Student: What is the target, and where does the binder sit?

Tutor: The target is an AlpA family transcriptional regulator from Micromonospora. The binder, a nanobody, is modelled against its N-terminal loop, the adjoining helix, and strands bearing hydrophobic side chains and arginines. All structures and binding effects here are computed, not measured.

Student: The target sequence is: MDRGPGDLMGPYEIAQRLNVSRSRFQQIANRPTFPRPYRELRGMKVWLAEDVEEWIREHRRPKPPPDEDDQN

The starting nanobody, our first baseline, is: QVQLQESGGGLVQAGGSLRLSCAASGTNGDVLMHGWYRQAPGKEREFVAAIFDDGDLKYADSVKGRFTISRDNAKNTVYLQMNSLKPEDTAVYYCAVLILNQESGRLSKYWGQGTQVTVSS

The predicted pose of the binder on its target:
């Protein structure tokens, strides 16, 4: 089902979302499990935010020990 | 400073048409996308249509064949022609632009104030 773009994220935005450096993001983006870009705009790859958020939910590091999860 | 000025909303009967306009100013950077989104009461904002810097067009499945996005480059204005309107099209429609800051690589999204479209049965 083609959905149009909701929110788009570039490398800067994804690195900030993952709390990693730009070079670390490039390593992550090369993983086979990382979502494919939605498209390129002026030579820059952009992703759907919803794909990035889904990837984070599926592949982020294990949570801290039990009683965490967190709160702020 | 980027400013978006929407117009064209209103009340219309089902089956009718409206044309929304979004005039952009202050977009000296690279505009990568002009888009329309909408938000109905109690729902999340959803994508409607977009035109990209290369002229490619995208539409949500729910509006394909009924809505047409177009751009007047001379006026830096994007239009959304909405035909065959249905009550479920009732929402606040927002214009948005996505701009690339070439120095930082940062994407900045700017939104208009929104214009109400109400489709009565």
């Amino acid at each position: 089902m083609d959905r149009g773009p909701g929110d788009l994220m570039g490398p800067y935005e994804i690195a900030q979302r993952l709390n990693v450096s730009r070079s670390r993001f490039q390593q992550i983006a090369n993983r086979p499990t990382f979502p494919r870009p939605y498209r390129e705009l002026r030579g820059m790859k952009v992703w759907l935010a919803e794909d990035v958020e889904e990837w984070i939910r599926e592949h982020r590091r294990p949570k801290p020990p039990p009683d965490e999860d967190d709160q702020n | 400073q980027v400013q978006l000025q929407e117009s064209g909303g209103g009340l219309v009967q089902a089956g009718g048409s409206l044309r929304l306009s979004c005039a952009a100013s202050g977009t000296n950077g690279d505009v990568l996308m002009h888009g329309w989104y909408r938000q109905a009461p109690g729902k999340e904002r959803e994508f409607v249509a977009a035109i990209f810097d290369d002229g490619d067009l995208k539409y949500a499945d729910s509006v394909k064949g009924r809505f047409t996005i177009s751009r007047d480059n001379a006026k830096n204005t994007v239009y959304l022609q909405m035909n065959s309107l249905k009550p479920e099209d009732t929402a606040v429609y927002y214009c948005a632009v996505l701009i690339l800051n070439q120095e930082s690589g940062r994407l900045s999204k700017y939104w208009g104030q929104g214009t109400q479209v109400t489709v009565s049965s």

Numbering sequentially along each chain, what does the binder edit p.Asp30Ala in CDR1 do?

Tutor: It leaves predicted binding about the same. Asp30 lies against target Arg42 and forms a salt bridge with it. Alanine keeps the contact without the charge, so that bridge seems dispensable.

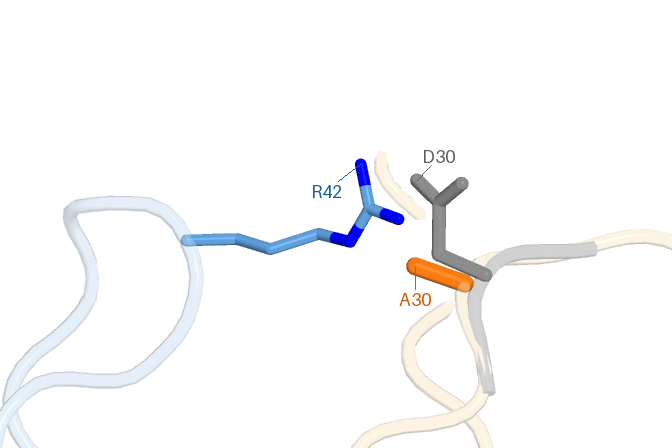
The edit p.Asp30Ala, with the old side chain gray, the new one orange and target Arg42 blue. Throughout, dashed lines are the polar contacts of just the one model drawn; only those that persist from model to model count as bonds in the text.

Student: What about p.Ser104Gly with p.Leu107Asp, in CDR3?

Tutor: This mutant is predicted to impair binding. Ser104 only grazes target Tyr12 and Arg22, while Leu107 rests against target Met9, Glu13 and Met44, its backbone hydrogen bonding to Glu13. The mutant cannot be placed reliably, so its contacts are unknown. A carboxylate plausibly suits neither methionines nor a glutamate, but glycine could also loosen the loop.

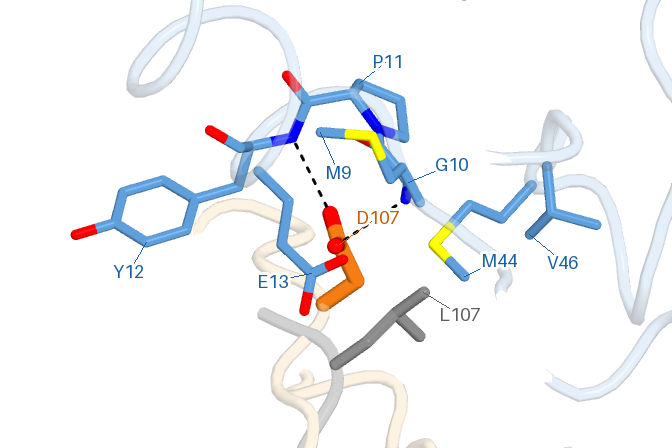
The edit p.Leu107Asp, with target residues including Met9, Glu13 and Met44.

Student: And p.Asp53Thr in CDR2 with p.Leu100Tyr in CDR3?

Tutor: Little change in binding is expected. Threonine takes over the contact with target Arg42, and tyrosine the one with target Met44. Binder Arg106 gains a hydrogen bond to target Tyr12, to no evident benefit.

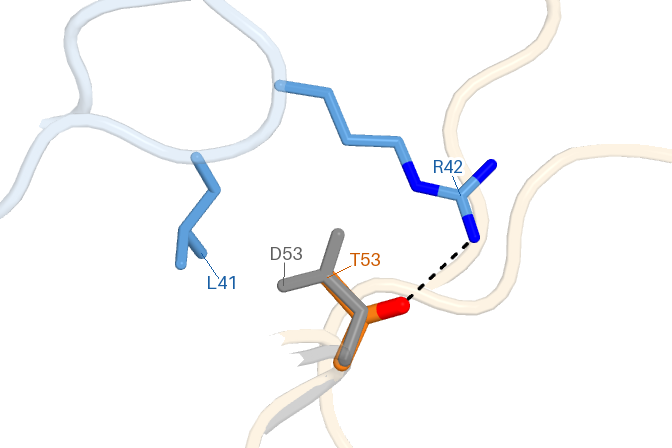
The edit p.Asp53Thr beside target Leu41 and Arg42.

Student: How does p.Leu107Trp fare?

Tutor: It is predicted to impair binding. Tryptophan lies against target Leu41, Met44 and Val46, giving up leucine's contacts with Met9 and Glu13, including the backbone hydrogen bond. Hydrophobicity alone is apparently insufficient: the ring may be too bulky to sit where leucine does.

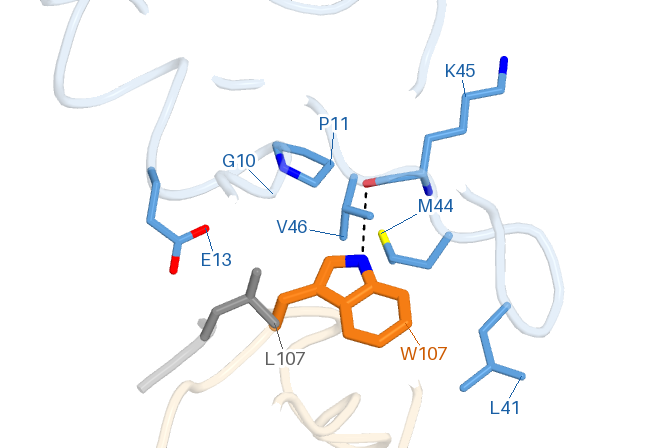
The edit p.Leu107Trp, with target residues including Glu13, Leu41, Met44 and Val46.

Student: What does reversing a CDR3 charge with p.Arg106Asp do?

Tutor: Computed binding holds steady. Aspartate still touches target Tyr12, though it brings a like charge near Glu13. Binder Leu32 and Leu100 gain target Val46, and binder Asp53 gains Leu41. Meanwhile, binder Leu98 loses target Leu8, and Leu107 stops leaning on Glu13 and Met44. These shifts may offset one another.

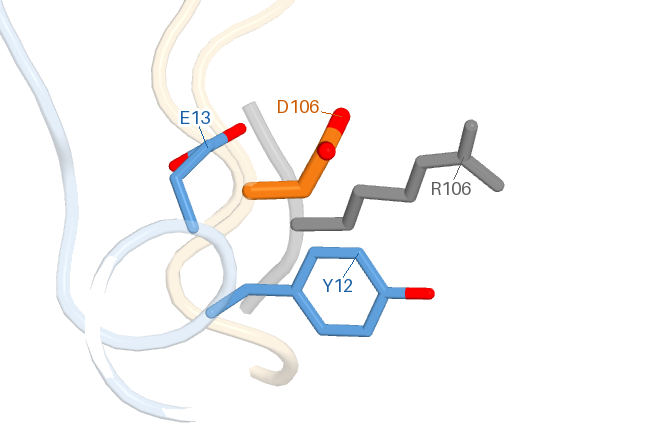
The edit p.Arg106Asp near target Tyr12 and Glu13.

Student: And p.Asp53Leu together with p.Gly105Tyr?

Tutor: The pair is predicted to be roughly neutral. Leu53 keeps the contact with target Arg42, and Tyr105 in CDR3, despite its size, only brushes target Tyr12 and Met44, as glycine does. Elsewhere, binder Asp56 replaces Phe52 against target Arg39, binder Asp54 reaches Leu41, and Arg106 hydrogen bonds to Tyr12. The added hydrophobic bulk seems to find little new surface to cover.

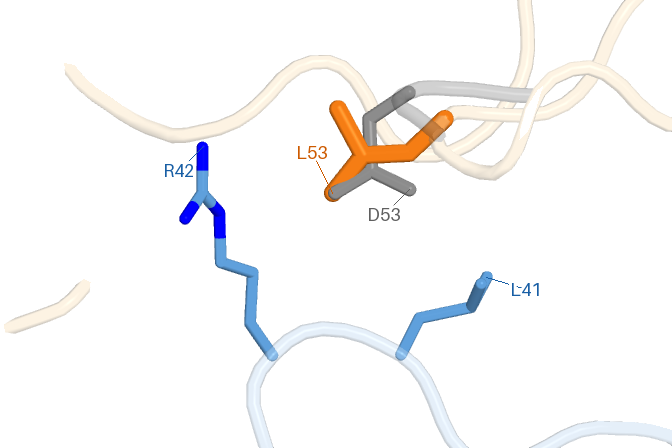
The edit p.Asp53Leu beside target Leu41 and Arg42.

Student: What about a longer acid, p.Asp30Glu?

Tutor: Predicted binding hardly moves. Glutamate preserves both the contact and the salt bridge with target Arg42. Since alanine does about as well, this position appears undemanding about length and charge.

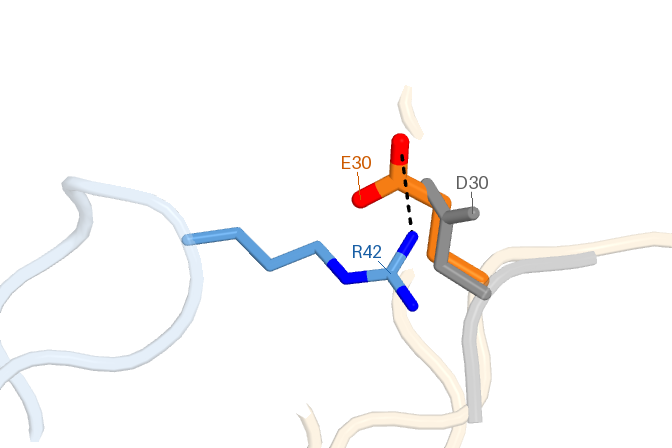
The edit p.Asp30Glu next to target Arg42.

Student: What happens with p.Leu107Ser and p.Lys109Asn in CDR3?

Tutor: Together they are predicted to impair binding. Serine keeps the backbone hydrogen bond to target Glu13 and adds hydrogen bonds to that residue and the Gly10 backbone, but leucine's packing disappears. Asn109 loses lysine's salt bridge with target Asp7 and merely skims Gly6 and Leu8. New polar bonds may not repay lost nonpolar contact, though this mutant cannot separate the edits.

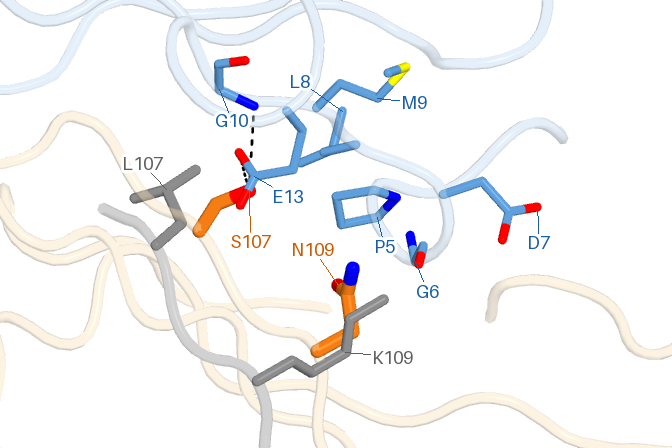
The edits p.Leu107Ser and p.Lys109Asn, with target residues including Asp7, Met9, Gly10 and Glu13.

Student: And p.Lys109Gln alone?

Tutor: No real change in binding is predicted. Glutamine also gives up the salt bridge, scarcely reaching target Gly6 and Asp7. That suggests losing Leu107 is the previous mutant's main problem, although glutamine is not asparagine.

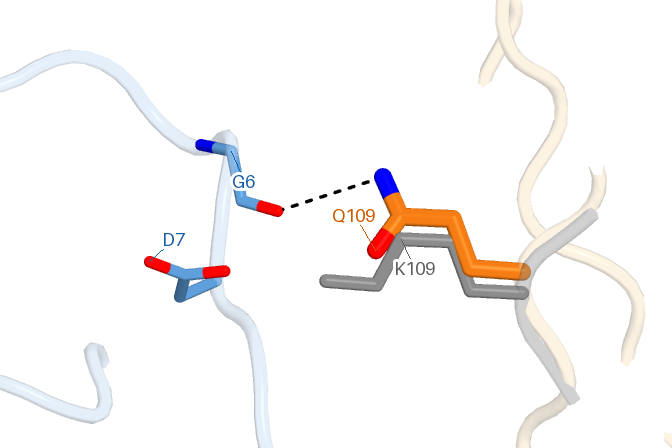
The edit p.Lys109Gln near target Gly6 and Asp7.

Student: What does p.Arg106Met do?

Tutor: Modelled binding stays level with the baseline. Methionine lies against target Tyr12 as arginine does, so that contact seems not to need a positive charge.

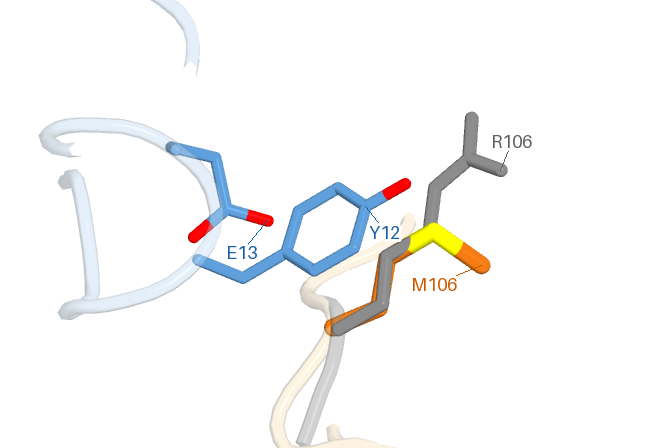
The edit p.Arg106Met near target Tyr12 and Glu13.

Student: How about p.Leu100Tyr with p.Arg106Ser?

Tutor: This mutant is expected to bind about as well as the baseline, which is still the starting design. Tyr100 keeps target Met44 and adds Pro11 and Val46, while Ser106 stays on Tyr12. Binder Leu32 gains target Val46, the Ser104 backbone bonds to target Arg22, and Leu107 trades packing against Glu13 and Met44 for target Leu8. A wider reach need not mean stronger predicted binding.

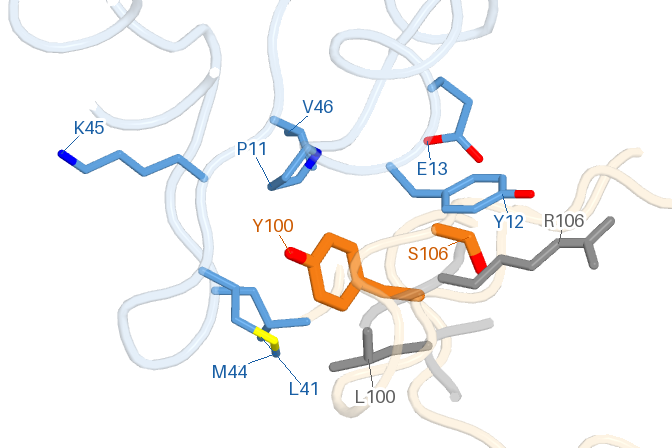
The edits p.Leu100Tyr and p.Arg106Ser, with target residues including Pro11, Tyr12, Met44 and Val46.

Student: What about p.Met33Val in CDR1?

Tutor: It is predicted to improve binding, and this mutant becomes the baseline. Methionine lightly touches target Pro5, whereas valine lightly touches Leu8 and Leu41. Such faint contacts don't explain the gain. A shorter, beta-branched side chain might help the loop settle, but that is conjecture.

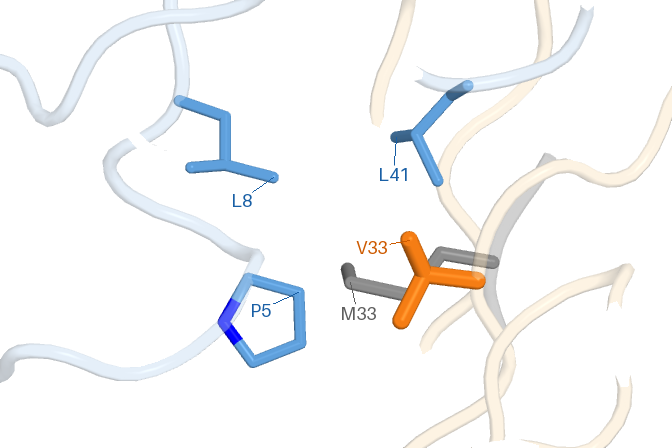
The edit p.Met33Val, with target Pro5, Leu8 and Leu41.

Student: On that baseline, what do p.His34Met in CDR1 and p.Asp54Asn in CDR2 do?

Tutor: The pair is predicted to improve binding, and both edits join Val33 in the baseline. Neither histidine nor methionine at 34 contacts the target consistently. Asn54 loses aspartate's salt bridge with target Arg39 and only grazes it.

Elsewhere, binder Leu32 and Leu100 gain target Val46, and binder Lys58 forms a salt bridge with target Asp2. Target Arg42 loses its contact with Leu32 and a salt bridge that Asp53 makes in the previous baseline, while binder Phe52 leaves Leu41. The nanobody seems to reseat itself, but neither edit can take the credit alone.

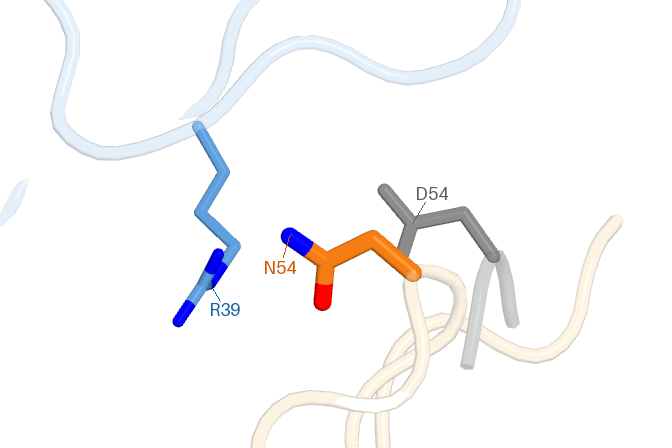
The edit p.Asp54Asn beside target Arg39.

Student: And p.Asp53Glu?

Tutor: This edit is predicted to impair binding, so Asp53 stays. Both acids rest against target Leu41, leaving the loss unexplained by contacts. Size alone is a doubtful reason, since leucine and threonine are tolerated here, albeit in paired edits on the starting design.

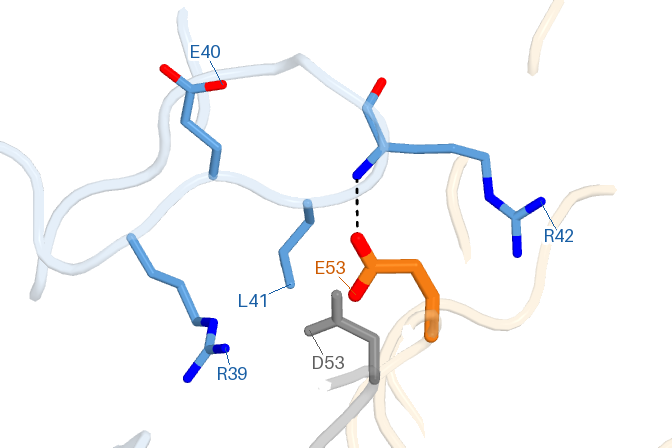
The edit p.Asp53Glu, with target Arg39, Glu40, Leu41 and Arg42.

Student: What about the reversion p.Asn54Asp, with p.Gln102Leu in CDR3?

Tutor: That combination is predicted to impair binding severely, and neither edit is kept. Gln102 hydrogen bonds to the backbone of target Leu41. A leucine side chain cannot, and it finds no lasting contact. Asp54 regains its salt bridge with target Arg39, Asp53 pairs with Arg42 again, and Leu107 returns to Glu13 and Met44.

Meanwhile, Leu32 and Leu100 leave target Val46, and Lys58 loses Asp2. Much of the reseating thus reverses, which hints that residue 54 influences the pose, but the penalty could come from either edit or both.

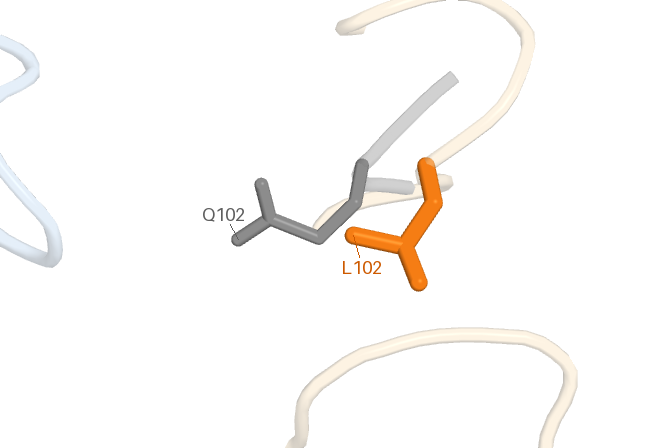
The edit p.Gln102Leu, with the old binder laid onto the new pose and no target residue close enough to draw.

Student: What does p.Ser104Thr do?

Tutor: Predicted binding is essentially unchanged, so the baseline keeps serine. Both residues hydrogen bond to target Arg22 through their backbone, which probably makes the extra methyl group unimportant.

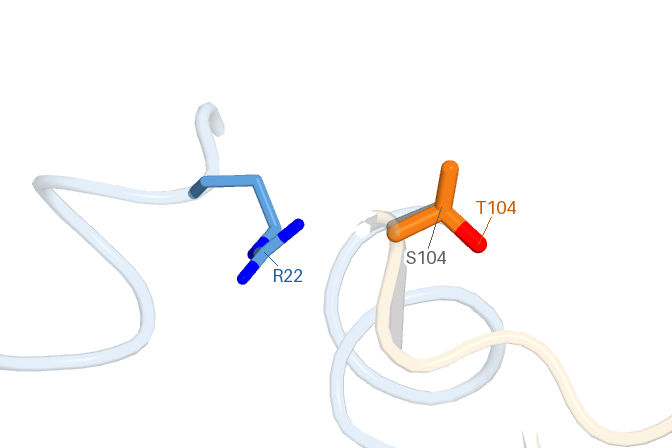
The edit p.Ser104Thr next to target Arg22.

Student: Which design comes out best overall?

Tutor: The one carrying p.Met33Val, p.His34Met and p.Asp54Asn. It is predicted to bind far better than the start, with moderate confidence in the modelled interface.

Its sequence is: QVQLQESGGGLVQAGGSLRLSCAASGTNGDVLVMGWYRQAPGKEREFVAAIFDNGDLKYADSVKGRFTISRDNAKNTVYLQMNSLKPEDTAVYYCAVLILNQESGRLSKYWGQGTQVTVSS

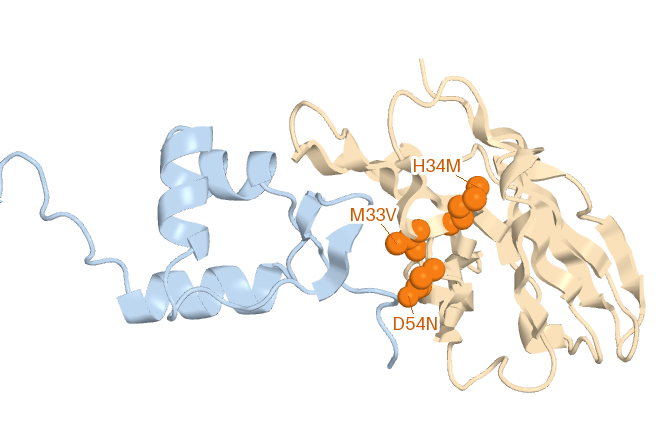
The whole final complex, with the target pale blue, the binder pale orange and the side chains from p.Met33Val, p.His34Met and p.Asp54Asn as orange spheres.

Student: So what does this target want from a binder?

Tutor: The predictions favor medium-sized aliphatic side chains over its hydrophobic patch: binder Leu32, Leu98, Leu100 and Leu107 together cover target Leu8, Met9, Leu41, Met44 and Val46. Aromatics flank them, with binder Phe47 against target Arg3 to Pro5, and Phe52 against target Tyr38 and Arg39.

They also favor valine at binder position 33, and methionine at 34 together with neutral asparagine at 54. Polar links accompany that arrangement: binder Gln102 to the target's Leu41 backbone, Lys58 to Asp2, and Asp56 to Arg39. Binder positions 30, 106 and 109 tolerate losing their charge, at least in the starting design.

They argue against a bulky, acidic or small polar residue at 107, glutamate at 53, and aspartate at 54 combined with leucine at 102. Overall, they favor preserving the hydrophobic fit over collecting salt bridges to the target's arginines.